Student: The target is an IrrE N-terminal-like domain-containing protein from Pseudomonadota.

Target sequence: MNYSAPSPCGLPKAVVDKFASDVAAHFGYQPGDELSSIVAKLGGRILSQNILDFGRFSSGSIRIEREGSFEILLASHTGRLRDRFTIAHELGHYFLHFIYAKRNGAQIERMEALRYGSGQVEWEANWFAAGFLMPASAFREAHASMSGSIARVADRFGVSSEAANIRAQYLGLAA

Starting minibinder: MPDYDDIEALLKTFDNREDKLLALLFIAAAEADPEAAERFMKFLKNGKNPEDIEKVKKFLKKKR

The predicted pose of the binder on its target:
């Protein structure tokens, strides 16, 4: 019953970003859409951690089985926007650290992302989440049409104002 | 910027989800970092049919 930990995929940020946006488009994701249907389409499901499971501190994890089915575990008291980013983050582990890694020669049967993980593996999953939820072209168009209002853009994409502001900065958009 | 209708037509020629996702990755790399795309093609160890890789290369050439 051994689950491998994820290893960095080594893809450049710009590649991960564009790939995440293309994946979102391929599965028909529109800004602000619910993520549960995409997770189900991929063979996964979303579970809430029971508060009585005291001793877990991370706000999410993913466990992927040999046949490719998976479970995303959300913390029980996180808000909707936090949960959306967490789900997209865990999909980053699915696409980059399981699917791509196996096709790139990794010997992975079952994988579980660390609840307390840090470093490049987590940066890569965050890059994926940002590109998935906030595709660069759609984000630029919304930012322009909304006169640079971070609050309105954040609402459109179903993300926090902090996430939208970070995205605008990375895309070189004026505040 | 790629035309997603053209990308979807290309992806329909692949047999499974993993091959489609790999094709999307190559397209993303070629657009965002062409040097990285070349490196990653050279480092693929498993699974890719040379004809599948050639389909993606021809697709990318047409878009330019």
């Amino acid at each position: 019953m051994n689950y491998s930990a994820p290893s960095p995929c080594g893809l450049p940020k710009a590649v991960v970003d564009k790939f995440a946006s293309d994946v979102a488009a391929h599965f028909g994701y529109q800004p602000g859409d619910e993520l549960s249907s995409i997770v189900a389409k991929l063979g996964g499901r979303i579970l809430s951690q029971n508060i009585l499971d005291f001793g877990r501190f991370s706000s999410g994890s993913i466990r992927i089985e040999r046949e490719g089915s998976f479970e995303i575990l959300l913390a029980s008291h996180t808000g909707r926007l936090r949960d959306r980013f967490t789900i997209a983050h865990e999909l980053g582990h699915y696409f980059l650290h399981f699917i791509y890694a196996k096709r790139n020669g990794a010997q992975i049967e079952r994988m579980e992302a660390l609840r307390y993980g840090s470093g490049q593996v987590e940066w890569e999953a965050n890059w994926f989440a940002a590109g998935f939820l906030m595709p660069a072209s759609a984000f630029r168009e919304a930012h322009a049409s909304m006169s640079g209002s971070i609050a309105r853009v954040a609402d459109r994409f179903g993300v926090s104002s902090e996430a939208a502001n970070i995205r605008a900065q990375y895309l070189g958009l004026a505040a | 910027m790629p035309d997603y209708d053209d990308i979807e037509a290309l992806l329909k020629t692949f047999d499974n989800r993993e091959d489609k996702l790999l094709a999307l990755l190559f397209i993303a790399a070629a657009e965002a970092d062409p040097e990285a795309a070349e490196r990653f093609m050279k480092f693929l160890k498993n699974g890719k049919n040379p004809e599948d890789i050639e389909k993606v290369k021809k697709f990318l050439k047409k878009k330019r």

Tutor: All structures and binding effects here are computed predictions, not measurements.

Student: What does the binder mutation A36F do?

Tutor: A36, in the binder's third helix, touches only target P12. With phenylalanine, computed binding goes up sharply. The ring reaches target L11 and V15 as well, probably burying a hydrophobic patch that alanine is too short to cover. This becomes the best design so far.

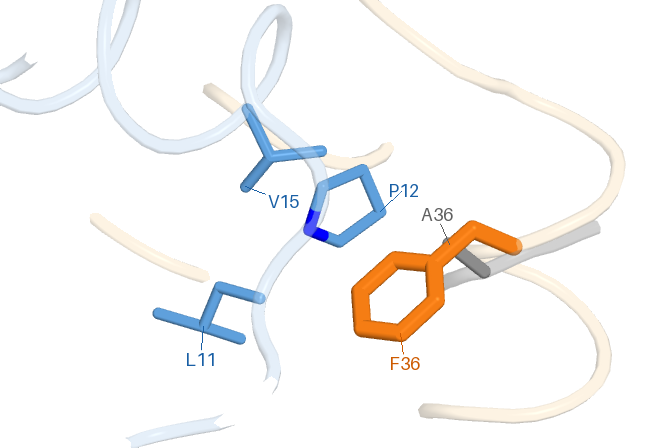
A36F beside target L11, P12 and V15, with the old side chain gray, the new one orange and target residues blue. In every panel, a dashed line is a polar contact in that particular model; the text counts only contacts that most of the models share.

Student: What about adding E8D, A28I and E31F?

Tutor: E8 hydrogen-bonds to target H26, A28 rests against target K18 and F19, and E31 forms a salt bridge with that lysine. Predicted affinity is far lower, with no reliable binding pose. Crowding at 28 or lost polar contacts could be responsible.

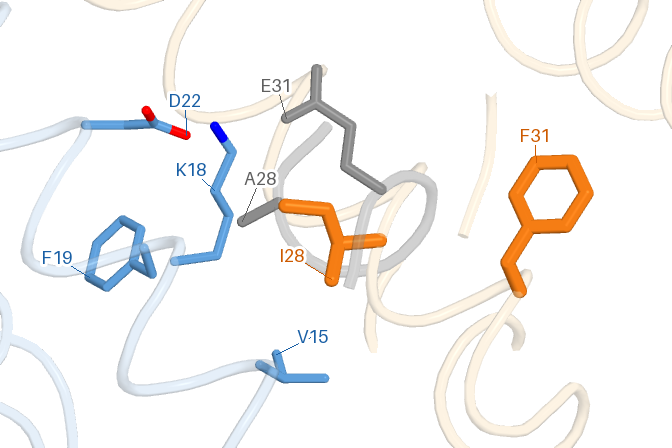
A28I and E31F with target V15, K18, F19 and D22.

Student: And A28S with G47N?

Tutor: A28 lies in the second helix against target K18 and F19, while G47 has no lasting contact. Computed binding goes up, and both mutations are kept. S28 retains alanine's contacts and hydrogen-bonds to target D22, whereas N47 only grazes target R103. The small hydroxyl is a plausible cause, though neither mutation is tested alone.

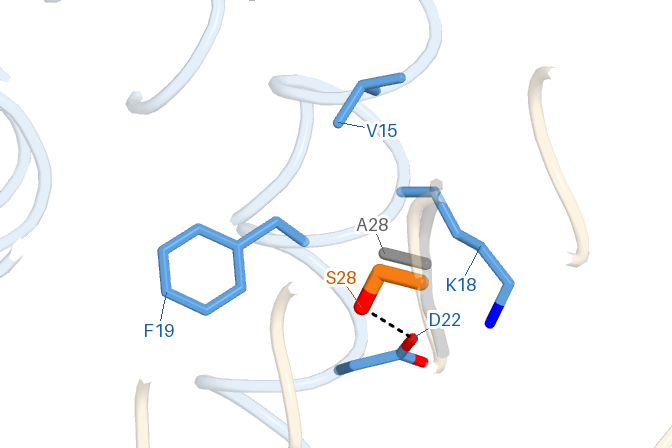
A28S with target V15, K18, F19 and D22.

Student: How does a candidate with L24I, E31R and A32V compare?

Tutor: L24 sits against target F19, D22 and V23, E31 against K18, and A32 against A14, V15 and K18. Predicted affinity is lower. I24 trades target V23 for H26, R31 makes no stable contact, and V32 keeps the same partners. Poorer packing or a positive charge near the target's lysine may contribute.

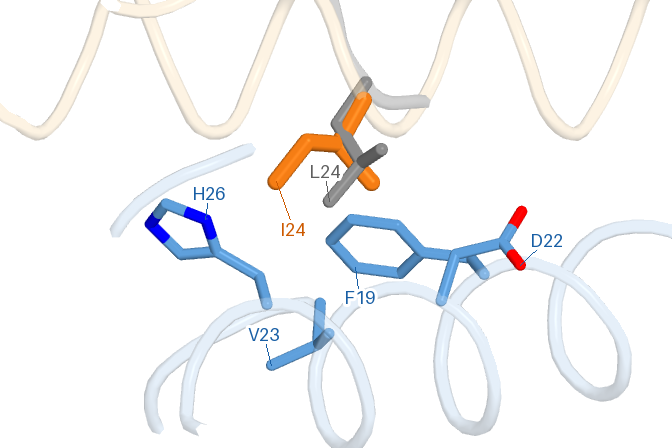
L24I with target F19, D22, V23 and H26.

Student: What happens with S28E alone?

Tutor: S28 fits against target K18 and F19 and hydrogen-bonds to D22. Computed binding goes down steeply, and no convincing complex emerges. Glutamate is probably too long here, and it would bring a negative charge close to the target's aspartate.

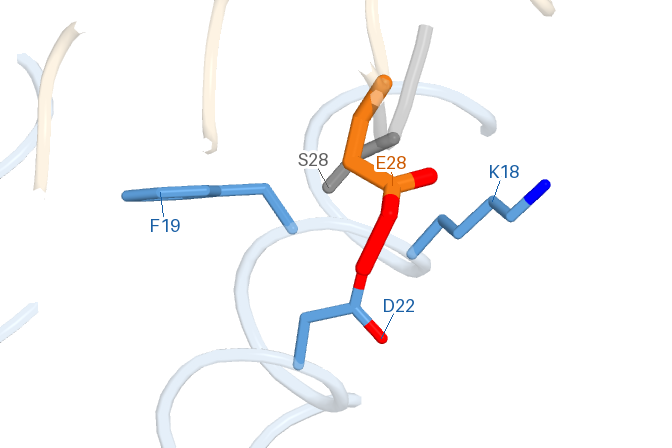
S28E with target K18, F19 and D22.

Student: Suppose the binder takes L11N and L22T.

Tutor: The binder's L11 leans on target H26, and its L22 on target Y100 and R103. This candidate has much lower predicted affinity and no dependable pose. Both mutations replace leucine with something more polar, which may weaken the interface or the binder's own core.

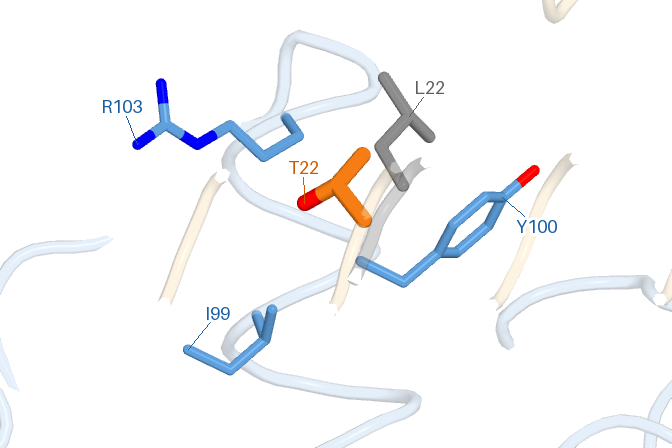
L22T with target I99, Y100 and R103.

Student: What about L25M, E31K and F36H?

Tutor: L25 nestles among target L11, F19 and Y100, E31 meets target K18, and F36 covers target L11, P12 and V15. Computed binding goes far down, leaving the pose uncertain. Two hydrophobic contacts are altered and a charge is reversed, so the blame cannot be assigned.

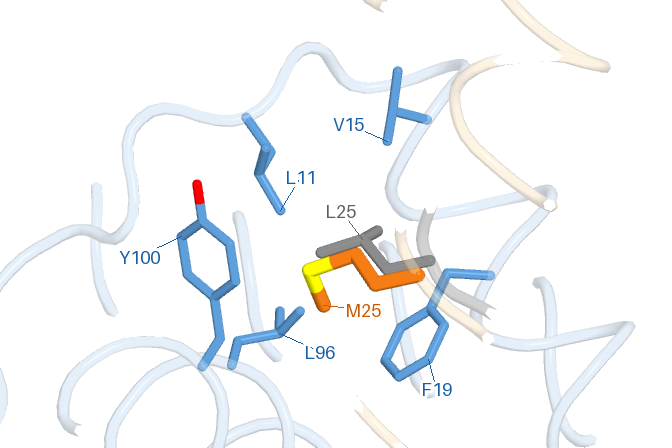
L25M with target L11, V15, F19, L96 and Y100.

Student: And E31R paired with F36E?

Tutor: Again E31 starts beside target K18, and F36 on the patch at target L11, P12 and V15. Predicted affinity is much lower. R31 forms a salt bridge with target D22 but sits near the like charge of K18, and E36 loses target L11. A carboxylate on that nonpolar patch is probably costly.

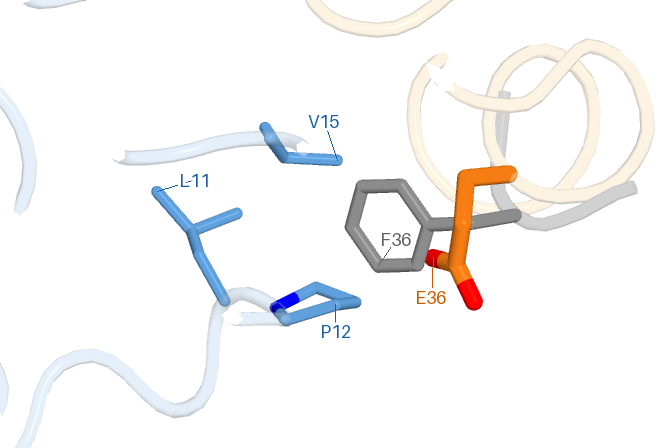
F36E with target L11, P12 and V15.

Student: What does A32Y do?

Tutor: A32 lies close against target A14, V15 and K18. With tyrosine, computed binding goes down a long way, and the binder has no credible placement. There is probably no room for a ring where the two helices approach so closely.

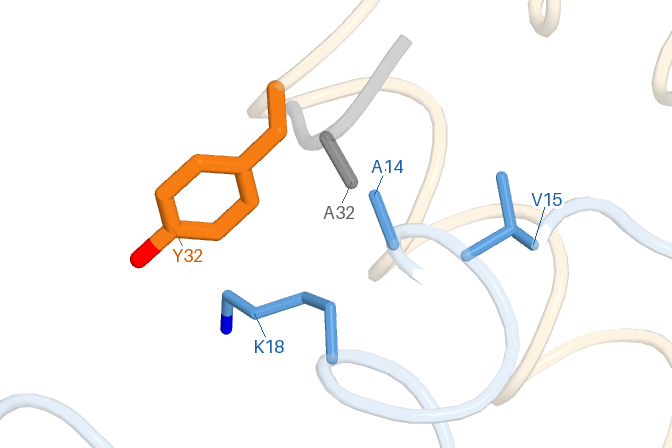
A32Y overlaid on the earlier design's pose, with target A14, V15 and K18.

Student: How about F40I and F43M?

Tutor: In the third helix, F40 touches target Y100 and F43 touches target N104. Predicted affinity is essentially unchanged, and the mutations are not kept. Neither new residue holds a contact, but binder L44 now meets target N104. The two ring contacts may be peripheral, or L44 may compensate.

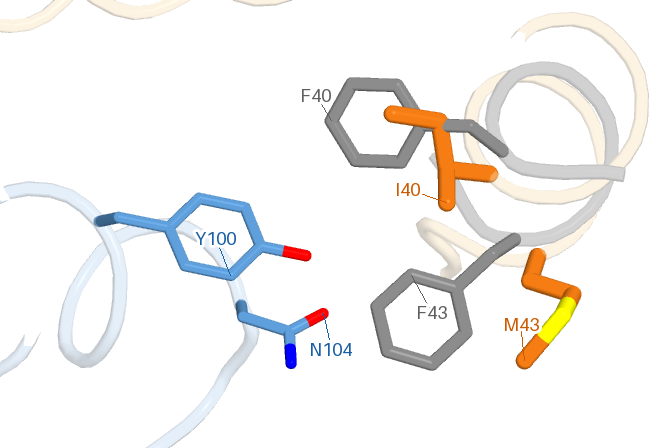
F40I and F43M with target Y100 and N104.

Student: What comes of E8F, E18D and L25I?

Tutor: E8 hydrogen-bonds to target H26. E18 lies along target I99 and R103 and pairs with K102, while L25 contacts target L11, F19 and Y100. Computed binding goes down heavily, without a trustworthy pose. Phenylalanine cannot make that hydrogen bond, aspartate has less reach, and isoleucine branches nearer the backbone; any of these could matter.

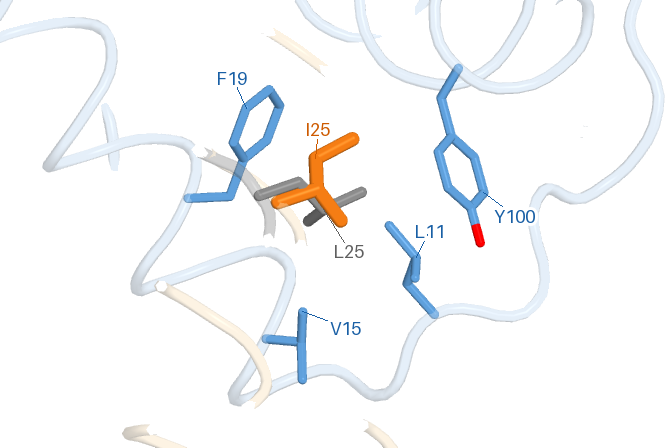
L25I with target L11, V15, F19 and Y100.

Student: And F36Q by itself?

Tutor: F36 spans target L11, P12 and V15. With glutamine, predicted affinity is lower, and only the P12 contact survives. Alanine also reaches only that proline, which suggests that this site rewards a broad hydrophobic side chain.

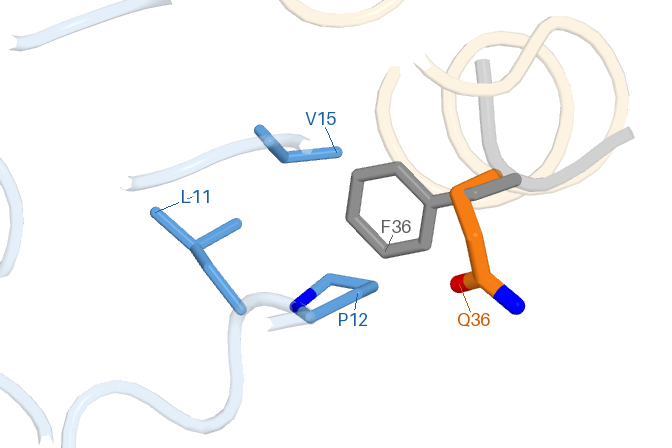
F36Q with target L11, P12 and V15.

Student: What about E18R, D19P and E31D?

Tutor: E18 and D19 form salt bridges with target K102 and R103 respectively, and E31 touches target K18. The result is far lower predicted affinity and no well-defined complex. Arginine would face positive charges, and proline removes an acid and may disturb the second helix.

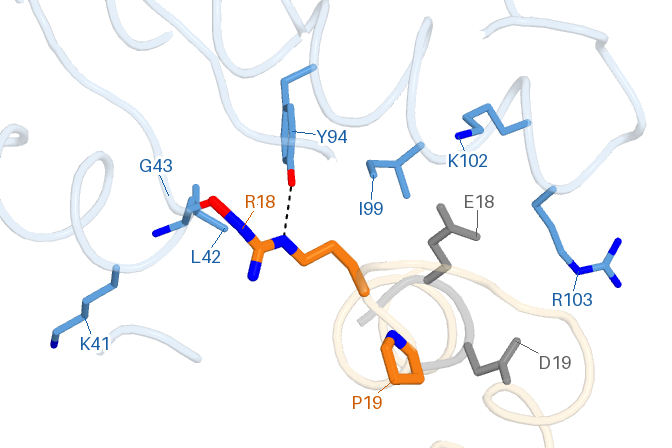
E18R and D19P with target residues including I99, K102 and R103.

Student: What if the binder's L11 changes alone, as L11D?

Tutor: That first-helix leucine rests on target H26. Computed binding goes down markedly. D11 hardly reaches the histidine, binder E8 loses its hydrogen bond to it, and binder Y4 loses target D22 and A25. Leucine therefore seems to hold the first helix in position, consistent with the candidate carrying L11N.

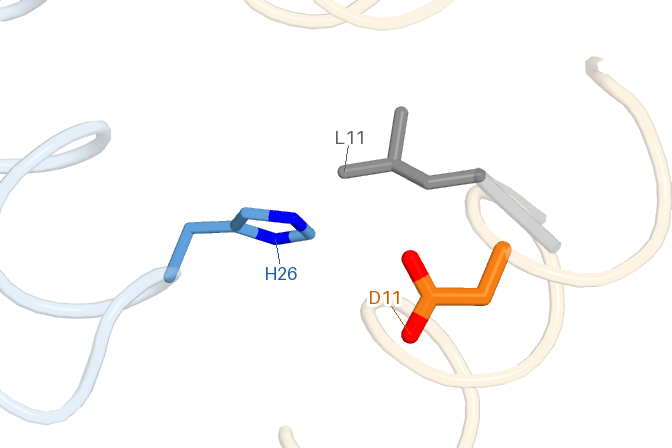
L11D with target H26.

Student: How do E8H, E18D and N49A fare?

Tutor: E8 hydrogen-bonds to target H26, E18 pairs with target K102, and the loop residue N49 skims target R103. Predicted affinity is lower. H8 only brushes H26, binder L11 loses it, and A49 has no regular partner. D18 still touches target I99 and R103 but drops the salt bridge, perhaps because it is shorter.

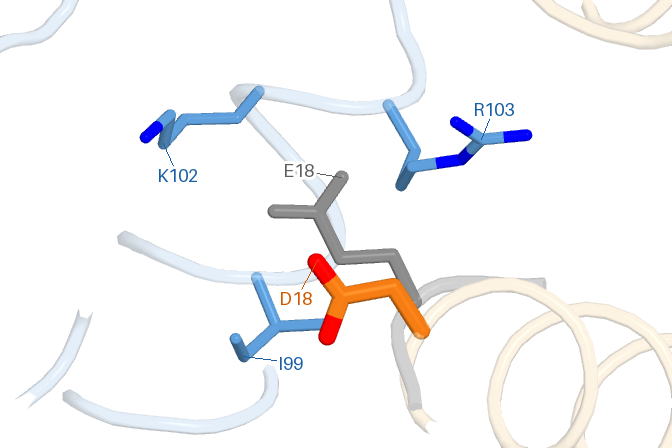
E18D with target I99, K102 and R103.

Student: And L24G with L25I?

Tutor: These neighboring leucines share target F19, with L24 also touching D22 and V23, and L25 touching target L11 and Y100. Computed binding goes down drastically, and no pose is reliable. Glycine removes a side chain and tends to destabilize helices, though isoleucine may also fit poorly.

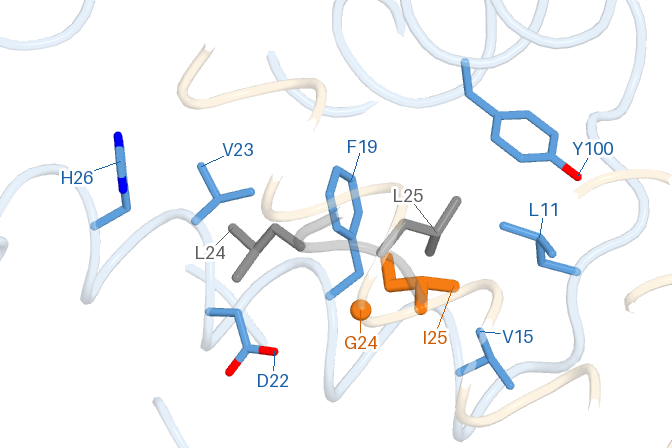
L24G and L25I with target residues including L11, F19, V23 and Y100.

Student: What about E18Q and D19R?

Tutor: The two acids pair with target K102 and R103. Here predicted affinity is far lower, with the binding mode unresolved. Neutralizing one charge and reversing the other probably spoils the match to this basic patch.

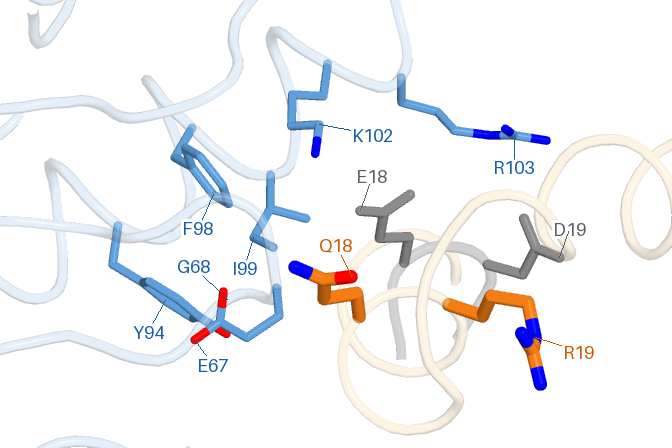
E18Q and D19R with target residues including I99, K102 and R103.

Student: What happens with Y4W, L25V and S28Y?

Tutor: Y4 hydrogen-bonds to target D22 and touches A25. L25 sits among target L11, F19 and Y100, and S28 also bonds to D22. Computed binding goes down greatly, with no believable pose. Tyrosine at 28 may crowd a site that has favored small residues, but the other mutations could contribute.

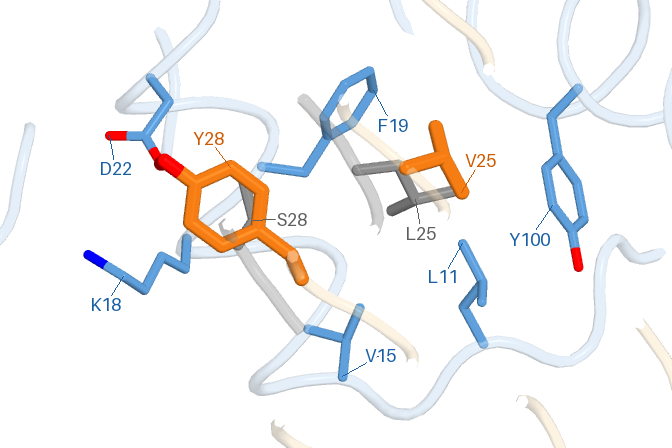
S28Y and L25V with target L11, V15, K18, F19, D22 and Y100.

Student: And M1S, Y4Q and L21F?

Tutor: M1 has no persistent contact, Y4 meets target D22 and A25, and L21 touches target F95 and I99. Predicted affinity is higher, so all three are kept. S1 remains unengaged, and Q4 only grazes target A25 and H26. F21 gives up I99 but contacts target V23, H26, F27 and F95, while binder K20 gains H26. Filling that largely aromatic pocket is the likeliest explanation, although L21F is not tested alone.

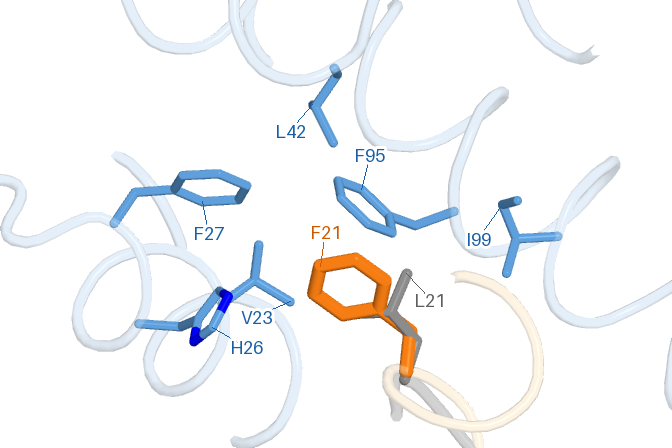
L21F with target V23, H26, F27, L42, F95 and I99.

Student: Which design is best overall?

Tutor: The one carrying M1S, Y4Q, L21F, A28S, F36 in place of alanine, and G47N. Its interface is confidently modelled, and its predicted affinity is far higher than the starting design's.

Its sequence: SPDQDDIEALLKTFDNREDKFLALLFISAAEADPEFAERFMKFLKNNKNPEDIEKVKKFLKKKR

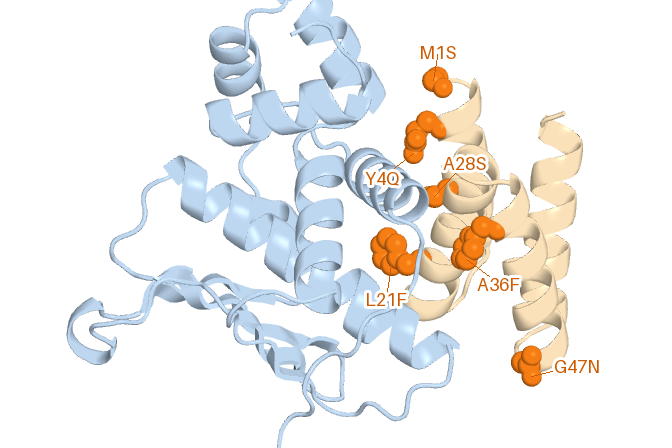
The final complex, with the target pale blue, the binder pale orange and side chains that differ from the start as orange spheres.

Student: What does this target want from a binder?

Tutor: The predictions favor a hydrophobic second helix, supported by its neighbors. They favor phenylalanine at binder position 36, over target L11, P12 and V15, and probably at 21, beside target F27 and F95. Leucines at 24 and 25 cover target F19, though they are only ever changed alongside other residues. Binder L11 on target H26 appears to steady the first helix.

Positions 28 and 32 are best kept small, with serine at 28 able to bond to target D22. Around the edges, the predictions favor acids at binder 18 and 19 facing target K102 and R103, and glutamates at 8 and 31 facing target H26 and K18, although that evidence comes from combined mutations. Positions 40 and 43 look more tolerant.

The predictions argue against bulk at 28 or 32, polar replacements at 11 or 36, and positive charges opposite the target's basic residues.